Scientist: This site on an OmpA family protein from Burkholderiaceae poses a problem of mixed chemistry. Several acids sit close together on its strands, with tyrosines among them, while the loops alongside offer greasy patches, small polar groups and an arginine. A binder has to answer negative charge in one place and positive charge in another, and still bury some nonpolar surface. The starting point is a nanobody, numbered straight along its chain.

Target sequence: MLSTQIAFACVPSRNVDIYFAFDSAEISAAEFRRLADWALEQRKNYPNQQAIYLDGYAEEVESAPRALASRRASEVERLLVQLRFNSIPMETSAAVYRTGNVSNGKRVEVSLLPACPNDCCR

Starting nanobody: QVQLVESGGGSVQAGGSLRLSCAASGSIFSLHIMGWFRQAPGKEREGVAALKVRNGRTYYANSVKGRFTVSLDNAKNTVYLQMNSLKPEDTALYYCAARADTTLEGDPFEDMDYWGQGTQVTVSA

Structure prediction before any mutation:
């Protein structure tokens, strides 16, 4: 499906968050299914894509959290390549999640940016 | 220094729609998060919707999911809030805000560095 031209408004990014167990970069079968189902839906609804952003997080209390965040992002990237998203530019990042009461910094935020006809998709 | 200027507020009947705009100017190249907050009389200010400038990822308060959409026009450095299916409880002063500190990752509605002066939205029954 082609993005329809909207009157100078951007199509928002499509997002899914993939969660991990403490100190782990392994993706559970349930989370992998969620990622695959989501990705299939995005290919169906947005056949033209501009970029994918993978923002990996780990909580301060986890072991080597910056490295863990990076491994989490890389694992999600690897799975998206297996799902045939390798023709779309992917950018990863890794950060330690600073939070007061926000409960789950053990995740990768996946953001898919559909192609659109205006500057909001850059 | 960043200046944020809101516009688009007004009065509407329940079920109606409004679109708010927030134009950013000044030292805007380091902006990380842009978003919308609101404050109803007698209540604390609360986050409504926000987005990451880098990738367009959006965040919404549960009370507005499915009804409000935040978006960014990078060419105009303007963030929008499209508010559909408005309810009387959406009545508030709406503020645009931005966070410039890209070295800190966390809750998208905390630690905003810049604020607009607000635009009033009134939804009558």
């Amino acid at each position: 499906m082609l993005s329809t031209q909207i009157a100078f408004a951007c199509v928002p990014s499509r997002n899914v968050d993939i969660y991990f167990a403490f100190d782990s970069a392994e993706i559970s079968a349930a989370e992998f299914r969620r990622l695959a189902d989501w990705a299939l839906e995005q290919r169906k609804n947005y056949p033209n894509q501009q970029a994918i952003y993978l923002d990996g997080y780990a909580e301060e209390v986890e072991s080597a959290p910056r490295a863990l965040a990076s491994r989490r992002a890389s694992e999600v990237e690897r799975l998206l390549v297996q799902l045939r998203f390798n023709s779309i530019p992917m950018e990863t990042s890794a950060a330690v999640y600073r939070t007061g009461n926000v409960s789950n910094g053990k995740r990768v935020e996946v953001s898919l940016l559909p192609a659109c006809p205006n500057d909001c998709c850059r | 220094q960043v200046q944020l200027v809101e516009s688009g507020g007004g009065s509407v009947q329940a079920g109606g729609s409004l679109r708010l705009s927030c134009a950013a100017s000044g030292s805007i190249f380091s902006l990380h998060i842009m978003g919308w907050f609101r404050q109803a009389p007698g209540k604390e200010r609360e986050g409504v919707a926000a987005l990451k400038v880098r990738n367009g990822r959006t965040y919404y308060a549960n009370s507005v999911k499915g009804r409000f959409t935040v978006s960014l026009d990078n060419a105009k450095n303007t963030v929008y809030l499209q508010m559909n299916s408005l309810k009387p409880e959406d009545t508030a002063l709406y503020y645009c805000a931005a966070r410039a500190d890209t070295t800190l990752e966390g809750d998208p509605f905390e630690d905003m560095d810049y604020w607009g002066q607000g635009t009033q939205v009134t939804v009558s029954a």

Colleague: Every structure and every outcome we discuss is computed, and none has been measured. In the starting model, the second binding loop (CDR2) faces the acids: the binder's Lys52, Arg54 and Arg57 pair with target Asp17, Asp55, Glu91 and Glu109. The third loop (CDR3) lies along the target's Ala95 to Val102 stretch, where the binder's Asp111 pairs with target Arg98.

Scientist: Start at the end of CDR2, with serine in place of Thr58. What does the threonine do there?

Colleague: It only grazes target Ser13 and Asn15. With serine, predicted binding is about the same, so the starting design remains the running best. Ser58 has no lasting contact, and the binder settles slightly differently, with Arg57 no longer resting against target Asn15. Both side chains are small and carry a hydroxyl, which probably explains why so little changes.

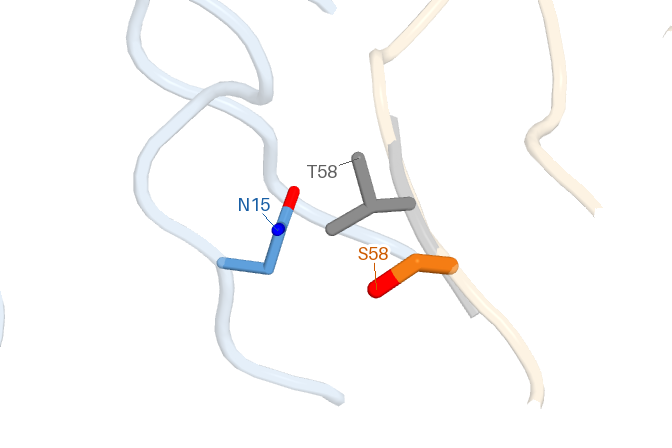
Close-up of serine in place of Thr58, with the old side chain in gray, the new one in orange and target Asn15 in blue. Only one of the repeated predictions is pictured each time, with dashes for its possible hydrogen bonds; only those that persist from model to model count as bonds in the text.

Scientist: Same position, but alanine in place of Thr58, together with aspartate in place of Glu110 in CDR3. Glu110 has no lasting contact with the target.

Colleague: Predicted binding is stronger, and this pair becomes the running best. Ala58 now rests against target Pro12, while Asp110 still touches nothing steadily. A small nonpolar side chain suits a proline, which may be part of the reason, but the two replacements came together and the pose also moves.

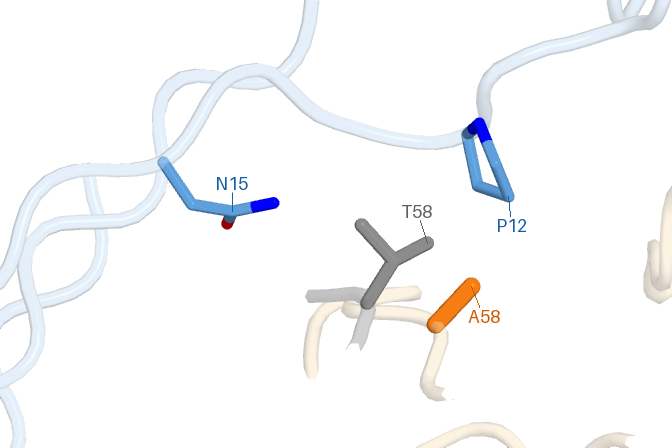
Close-up of alanine in place of Thr58, with target Pro12 and Asn15 drawn.

Scientist: Next, aspartate in place of Gly56 in CDR2 and serine in place of Leu104 in CDR3. Gly56 brushes target Pro12 and Ser13; Leu104 lies against target Glu60, Val96 and Arg98.

Colleague: Here predicted binding is weaker, and the running best stays. Neither new residue keeps a steady contact. The pose shifts, and the binder's Asn55 loses its hold on target Tyr53, Asp55 and Ser111, even though Asp110 gains a salt bridge with target Arg98. Serine is too small and polar to replace leucine's nonpolar contact, a likely factor, though the aspartate may share the blame.

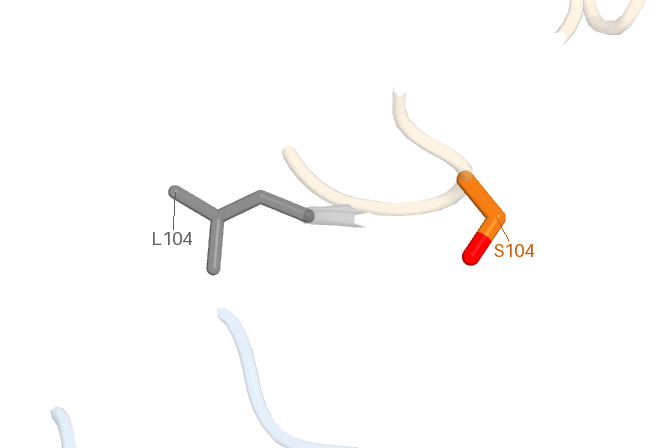
Close-up of serine in place of Leu104, with the old binder laid onto the new pose and no target residue near enough to draw.

Scientist: What about three in CDR3 at once: glutamine in place of Leu104, tryptophan in place of Glu105 and threonine in place of Gly106?

Colleague: In the running best, Glu105 sits against target Tyr57 and Tyr97 and its backbone bonds with the backbones of Val96 and Arg98. Gly106 only skims Tyr97, Arg98 and Asn101. With all three changed, predicted binding is weaker, and nothing is carried forward. Trp105 does reach target Tyr57 and Ala95, but the backbone pairing is gone; Gln104 merely grazes target Arg66, and Thr106 holds nothing. Losing that pairing may well matter more than the added aromatic surface.

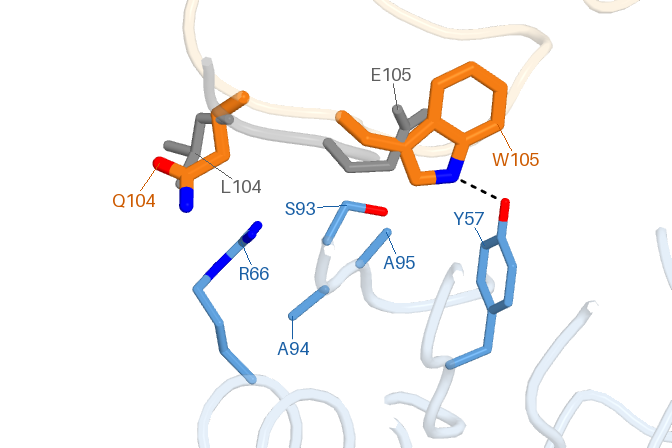
Close-up of tryptophan in place of Glu105 and glutamine in place of Leu104, with the old binder laid onto the new pose and target Tyr57, Arg66 and Ala95 among the residues drawn.

Scientist: Back to CDR2, with leucine in place of Arg54 and proline in place of Gly56. The arginine lies on target Tyr53 and pairs with target Asp55, and the glycine brushes Pro12 and Ser13.

Colleague: Predicted binding is much weaker, so the running best holds. The model finds no placement it can trust, which leaves no new contacts to read. Leucine cannot answer an acid's charge, and that probably hurts, but the stiff proline could be just as responsible.

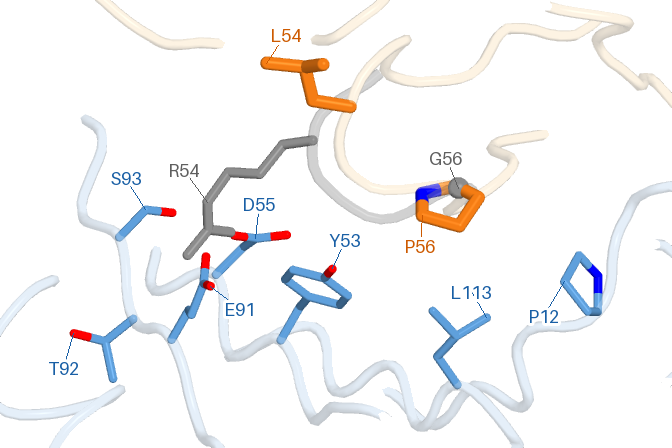
Close-up of leucine in place of Arg54 and proline in place of Gly56, with target Tyr53, Asp55 and Glu91 among the residues drawn.

Scientist: And arginine in place of Lys52, proline in place of Arg57 and tyrosine in place of Glu105?

Colleague: Lys52 bonds to target Tyr57 and pairs with Glu109. Arg57 pairs with Asp17 and Glu109 and rests on Asn15, while Glu105 has the contacts already described. Together the replacements leave predicted binding much weaker, again without a dependable pose, and the running best is unchanged. Arginine keeps the positive charge at position 52, so the loss of Arg57's charge is a more natural suspect, though the trial cannot separate the three.

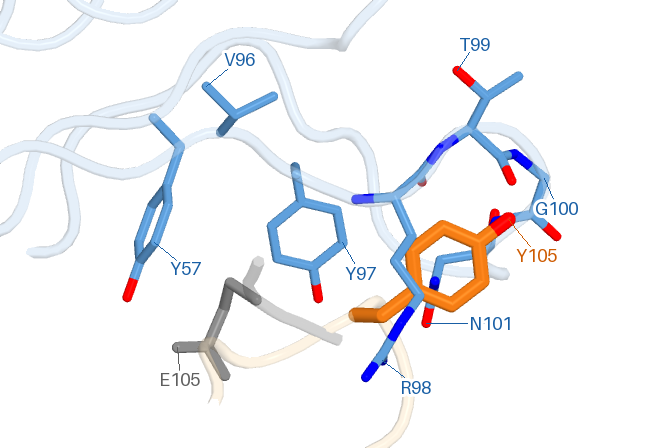
Close-up of tyrosine in place of Glu105, with the variant laid onto the earlier design's pose and target Tyr57, Val96, Tyr97 and Arg98 among the residues drawn.

Scientist: A gentler one: isoleucine in place of Leu104, which still lies against target Glu60, Val96 and Arg98.

Colleague: There is no real change in predicted binding, and the running best keeps its leucine. Ile104 holds on to Arg98 but not steadily to the other two. The two side chains are equally greasy and similar in size, which fits an even result.

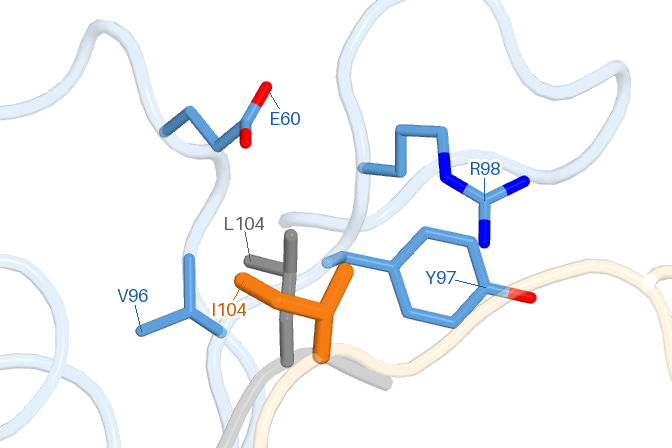
Close-up of isoleucine in place of Leu104, with target Glu60, Val96, Tyr97 and Arg98 drawn.

Scientist: Now histidine in place of Lys52 and asparagine in place of Arg54. Those are the residues facing Glu109 and Asp55 on the target, aren't they?

Colleague: Yes, with Lys52 also bonded to target Tyr57 and Arg54 lying on Tyr53. Much weaker predicted binding follows, with no reliable pose, and the pair is dropped. Asparagine is neutral and histidine is mostly so near neutral pH, so the likeliest reason is that the target's acids lose their positive partners.

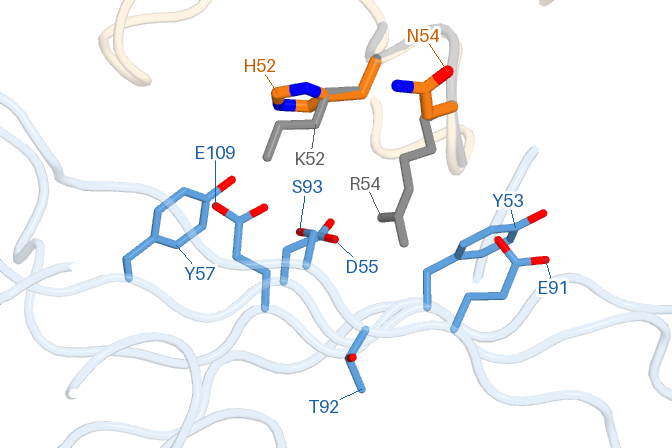
Close-up of asparagine in place of Arg54 and histidine in place of Lys52, with the variant laid onto the earlier design's pose and target Tyr53, Asp55, Tyr57 and Glu109 among the residues drawn.

Scientist: Then proline in place of Arg57, this time with tyrosine in place of Gly106.

Colleague: Arg57 has its salt bridges to target Asp17 and Glu109, and Gly106 its light touch on Tyr97, Arg98 and Asn101. The computed outcome is much weaker binding and no firm placement, so the running best stands. Proline brings no charge to meet those two acids, a plausible cause, although the bulky tyrosine may add to the trouble.

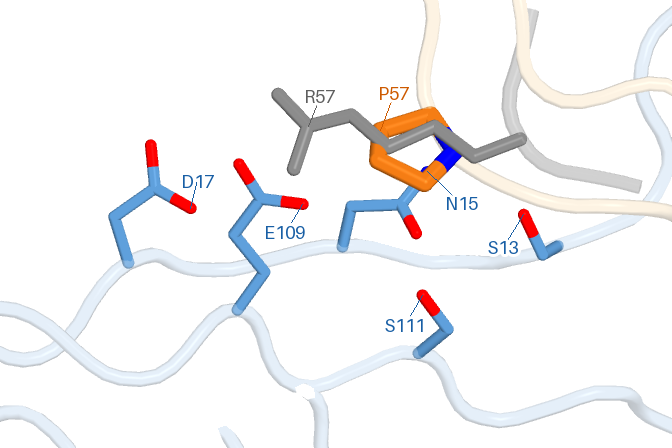
Close-up of proline in place of Arg57, with target Ser13, Asn15, Asp17, Glu109 and Ser111 drawn.

Scientist: Here is one that seems to throw contacts away: alanine in place of Asn55. The asparagine rests on target Tyr53 and Ser111 and hydrogen-bonds to Asp55 and Ser111.

Colleague: Yet predicted binding is stronger, and Ala55 joins the running best. It still lies against Tyr53, and its backbone now bonds to target Ser13. Nearby, Gly56 pairs backbone to backbone with Ser13 and Leu51 reaches target Val11, while Asp111 loses its salt bridge with Arg98. Perhaps the new backbone bonds and nonpolar contact outweigh the side-chain bonds given up.

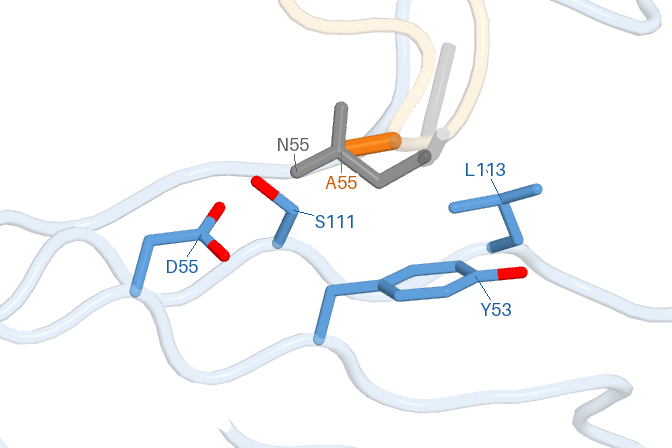
Close-up of alanine in place of Asn55, with target Tyr53, Asp55, Ser111 and Leu113 drawn.

Scientist: Leu51 now touches Val11. What does proline in place of Leu51 do?

Colleague: It makes predicted binding much weaker, and the model loses its confident pose, so Leu51 stays in the running best. Proline is also nonpolar, so greasiness alone doesn't explain the drop. Its rigid backbone may not suit this stretch of CDR2.

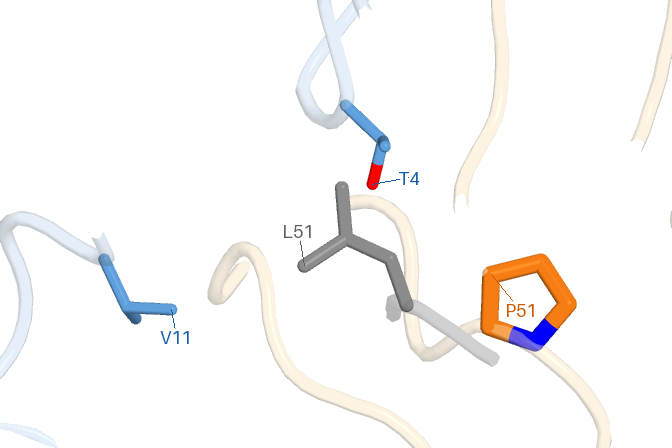
Close-up of proline in place of Leu51, with target Thr4 and Val11 drawn.

Scientist: Isoleucine in place of Leu104 again, now with proline in place of Gly106. What do the old residues touch in this newer design?

Colleague: Little: Leu104 just grazes target Arg98, and Gly106 grazes Tyr97 and Asn101. This time predicted binding is stronger, and both replacements enter the running best. Ile104 lies on Glu60, Val96 and Arg98, and Pro106 skims Tyr97 and Arg98. Elsewhere Lys52 pairs with target Asp55, Asp107 bonds to Tyr97, and Asp111 regains Arg98. A proline can stiffen a loop, which may help hold these contacts, but isoleucine's share in this background is untested.

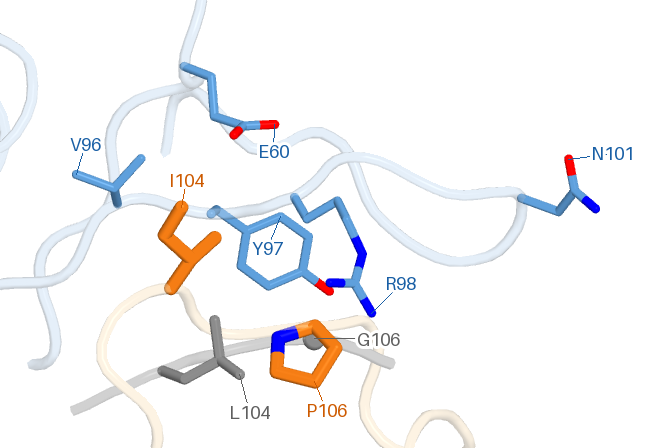
Close-up of isoleucine in place of Leu104 and proline in place of Gly106, with target Glu60, Val96, Tyr97, Arg98 and Asn101 drawn.

Scientist: Tyrosine in place of Asp101, at the start of CDR3, where the aspartate has no steady contact?

Colleague: Predicted binding barely moves, and the running best keeps Asp101. Tyr101 doesn't make a lasting contact either, so a muted effect is what one would expect. Leu51 does gain target Pro12 and Glu105 a bond to Tyr57, but without visible benefit.

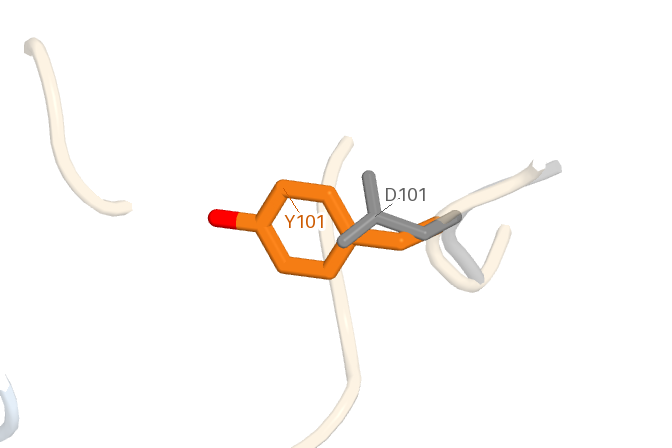
Close-up of tyrosine in place of Asp101, with no target residue near enough to draw.

Scientist: Aspartate in place of Pro106 puts a negative charge near target Arg98. It comes with glycine in place of Asp107, which bonds to Tyr97 and to the backbones of Asn101 and Val102, and rests on Gly100.

Colleague: Asp106 does form the salt bridge with Arg98, yet predicted binding is much weaker, and neither replacement is kept. Gly107 only grazes Val96 and Tyr97, the pose shifts, and Glu105 loses its backbone pairing with Arg98. Glycine has no side chain to make Asp107's bonds, probably a large part of the cost, with the loss of Pro106 a possible second part.

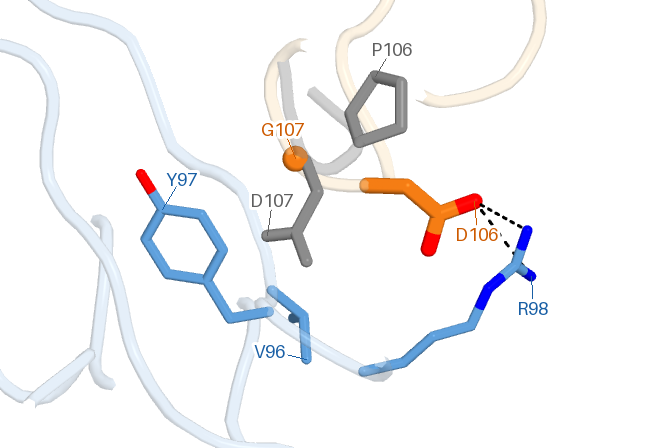
Close-up of glycine in place of Asp107 and aspartate in place of Pro106, with the old binder laid onto the new pose and target Val96, Tyr97 and Arg98 drawn.

Scientist: Three more: asparagine in place of Arg54, leucine in place of Ala58 and phenylalanine in place of Asp111. Arg54 now pairs with target Glu91 and lies on Tyr53, Ala58 sits on Pro12, and Asp111 pairs with Arg98.

Colleague: Predicted binding is weaker, and the running best is untouched. Asn54 stays on Tyr53 and Leu58 on Pro12, but Phe111 finds no steady partner. Two salt bridges vanish, one with Glu91 and one with Arg98, and that loss of paired charge is the simplest explanation.

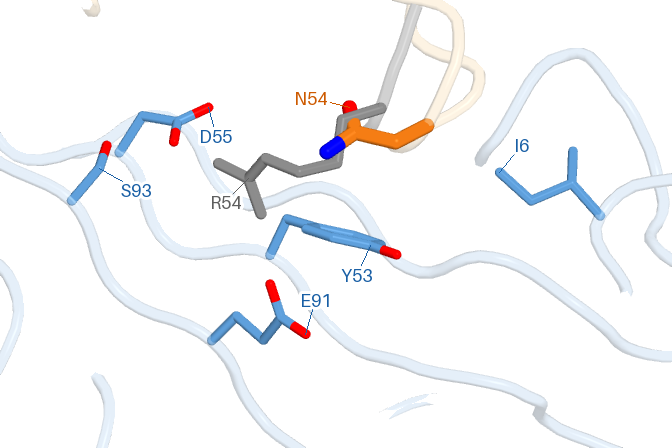
Close-up of asparagine in place of Arg54, with target Tyr53, Asp55 and Glu91 among the residues drawn.

Scientist: Now serine in place of Phe29 and phenylalanine in place of Leu31, both in CDR1, plus glutamate in place of Asp107. The CDR1 pair has no steady contact, while Asp107 has the bonds you just listed.

Colleague: Predicted binding is stronger, and all three go into the running best. Glu107 bonds to target Tyr97 and Ser103 and to the backbones of Gly100 and Ser103, and rests on Tyr97 and Val102. Ser29 and Phe31 still touch nothing steadily. Glutamate keeps the charge and is longer, which may explain its wider reach, but the CDR1 changes can't be ruled out as contributors.

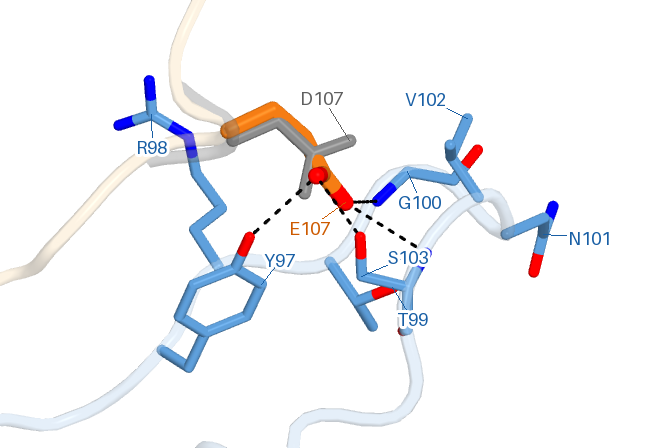
Close-up of glutamate in place of Asp107, with target Tyr97, Gly100, Val102 and Ser103 among the residues drawn.

Scientist: What if the charge at Arg57 is reversed, with glutamate in its place, alongside valine in place of Thr103? The threonine grazes target Ala95 and Val96.

Colleague: Predicted binding becomes much weaker, and the running best stays put. Glu57 keeps no contact, whereas Arg57 had paired with Asp17 and Glu109. Val103 gains backbone pairing with target Val96, but the pose shifts and Lys52 and Arg54 lose salt bridges too. Repulsion between glutamate and the target's acids is the likely reason, with valine's part unresolved.

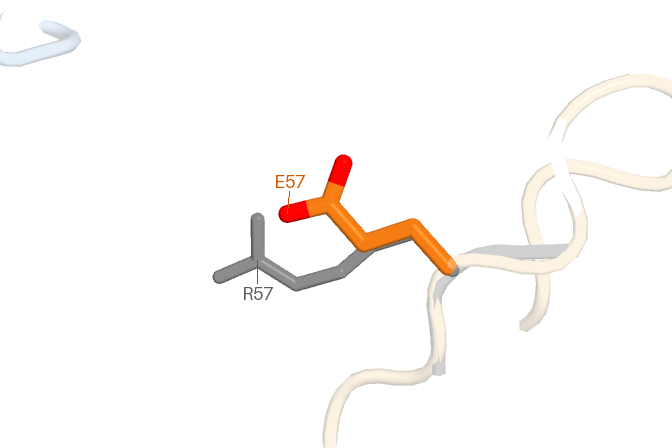
Close-up of glutamate in place of Arg57, with the old binder laid onto the new pose and no target residue near enough to draw.

Scientist: Last in CDR2, lysine in place of Tyr59, which hydrogen-bonds to target Glu109. Shouldn't a positive charge like it there?

Colleague: One might think so, but predicted binding is much weaker, and Tyr59 remains. Lys59 makes no steady contact, Lys52 loses its salt bridge with target Asp55, and Arg57 ends up near the target's Arg107, a like charge. That crowding of positive charge may contribute, though the contacts don't fully explain so large a drop.

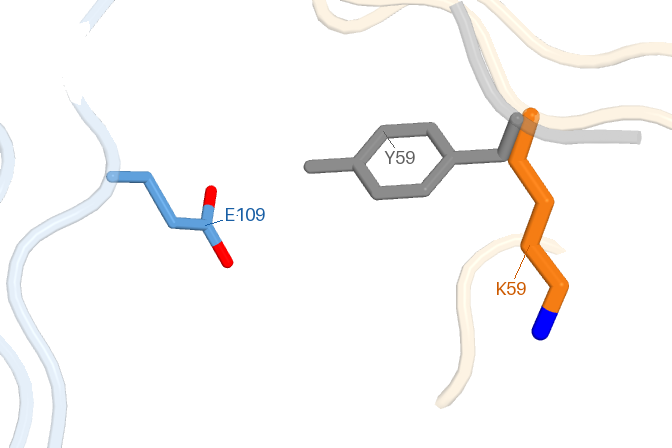
Close-up of lysine in place of Tyr59, with target Glu109 drawn.

Scientist: That is the end of the list. Which design stands?

Colleague: The one carrying Ser29, Phe31, Ala55, Ala58, Ile104, Pro106, Glu107 and Asp110. Its predicted binding is much stronger than the starting design's, and its modelled interface is confident.

Final nanobody: QVQLVESGGGSVQAGGSLRLSCAASGSISSFHIMGWFRQAPGKEREGVAALKVRAGRAYYANSVKGRFTVSLDNAKNTVYLQMNSLKPEDTALYYCAARADTTIEPEPFDDMDYWGQGTQVTVSA

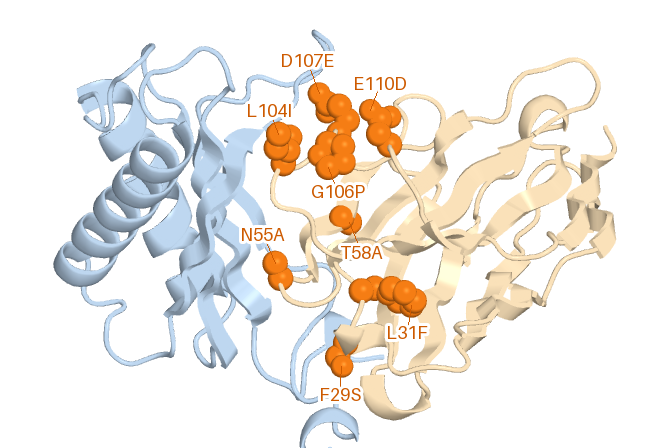
The whole final complex, with the target in pale blue, the binder in pale orange and the side chains that differ from the start as orange spheres.

Scientist: So what does this target want from a binder?

Colleague: The predictions favor positive charge in CDR2 against target Asp17, Asp55, Glu91 and Glu109. Lys52, Arg54 and Arg57 supply it, and every trial that removes one of those charges comes out weaker, though always with other replacements alongside. Tyr59 belongs there too: on its own, lysine is a poor substitute.

Scientist: And around those charges?

Colleague: Small and nonpolar works at 55, where alanine alone helps, and probably at 58, against Pro12. Leucine suits 51, and proline there is costly. Gly56 is best left alone, since both trials that change it do worse, though neither isolates it.

Scientist: What about CDR3?

Colleague: Position 104 favors a greasy side chain, leucine or isoleucine, over serine or glutamine. Glu105 seems worth keeping for its backbone pairing with Val96 and Arg98. An acid at 107, preferably glutamate, serves the Tyr97 to Ser103 loop, and Asp111 answers Arg98. Proline at 106 looks favorable, but only alongside Ile104. The main things to avoid are stripping or reversing the CDR2 charges, and putting proline at 51. Swapping residues that never touch the target, such as Asp101, may change little.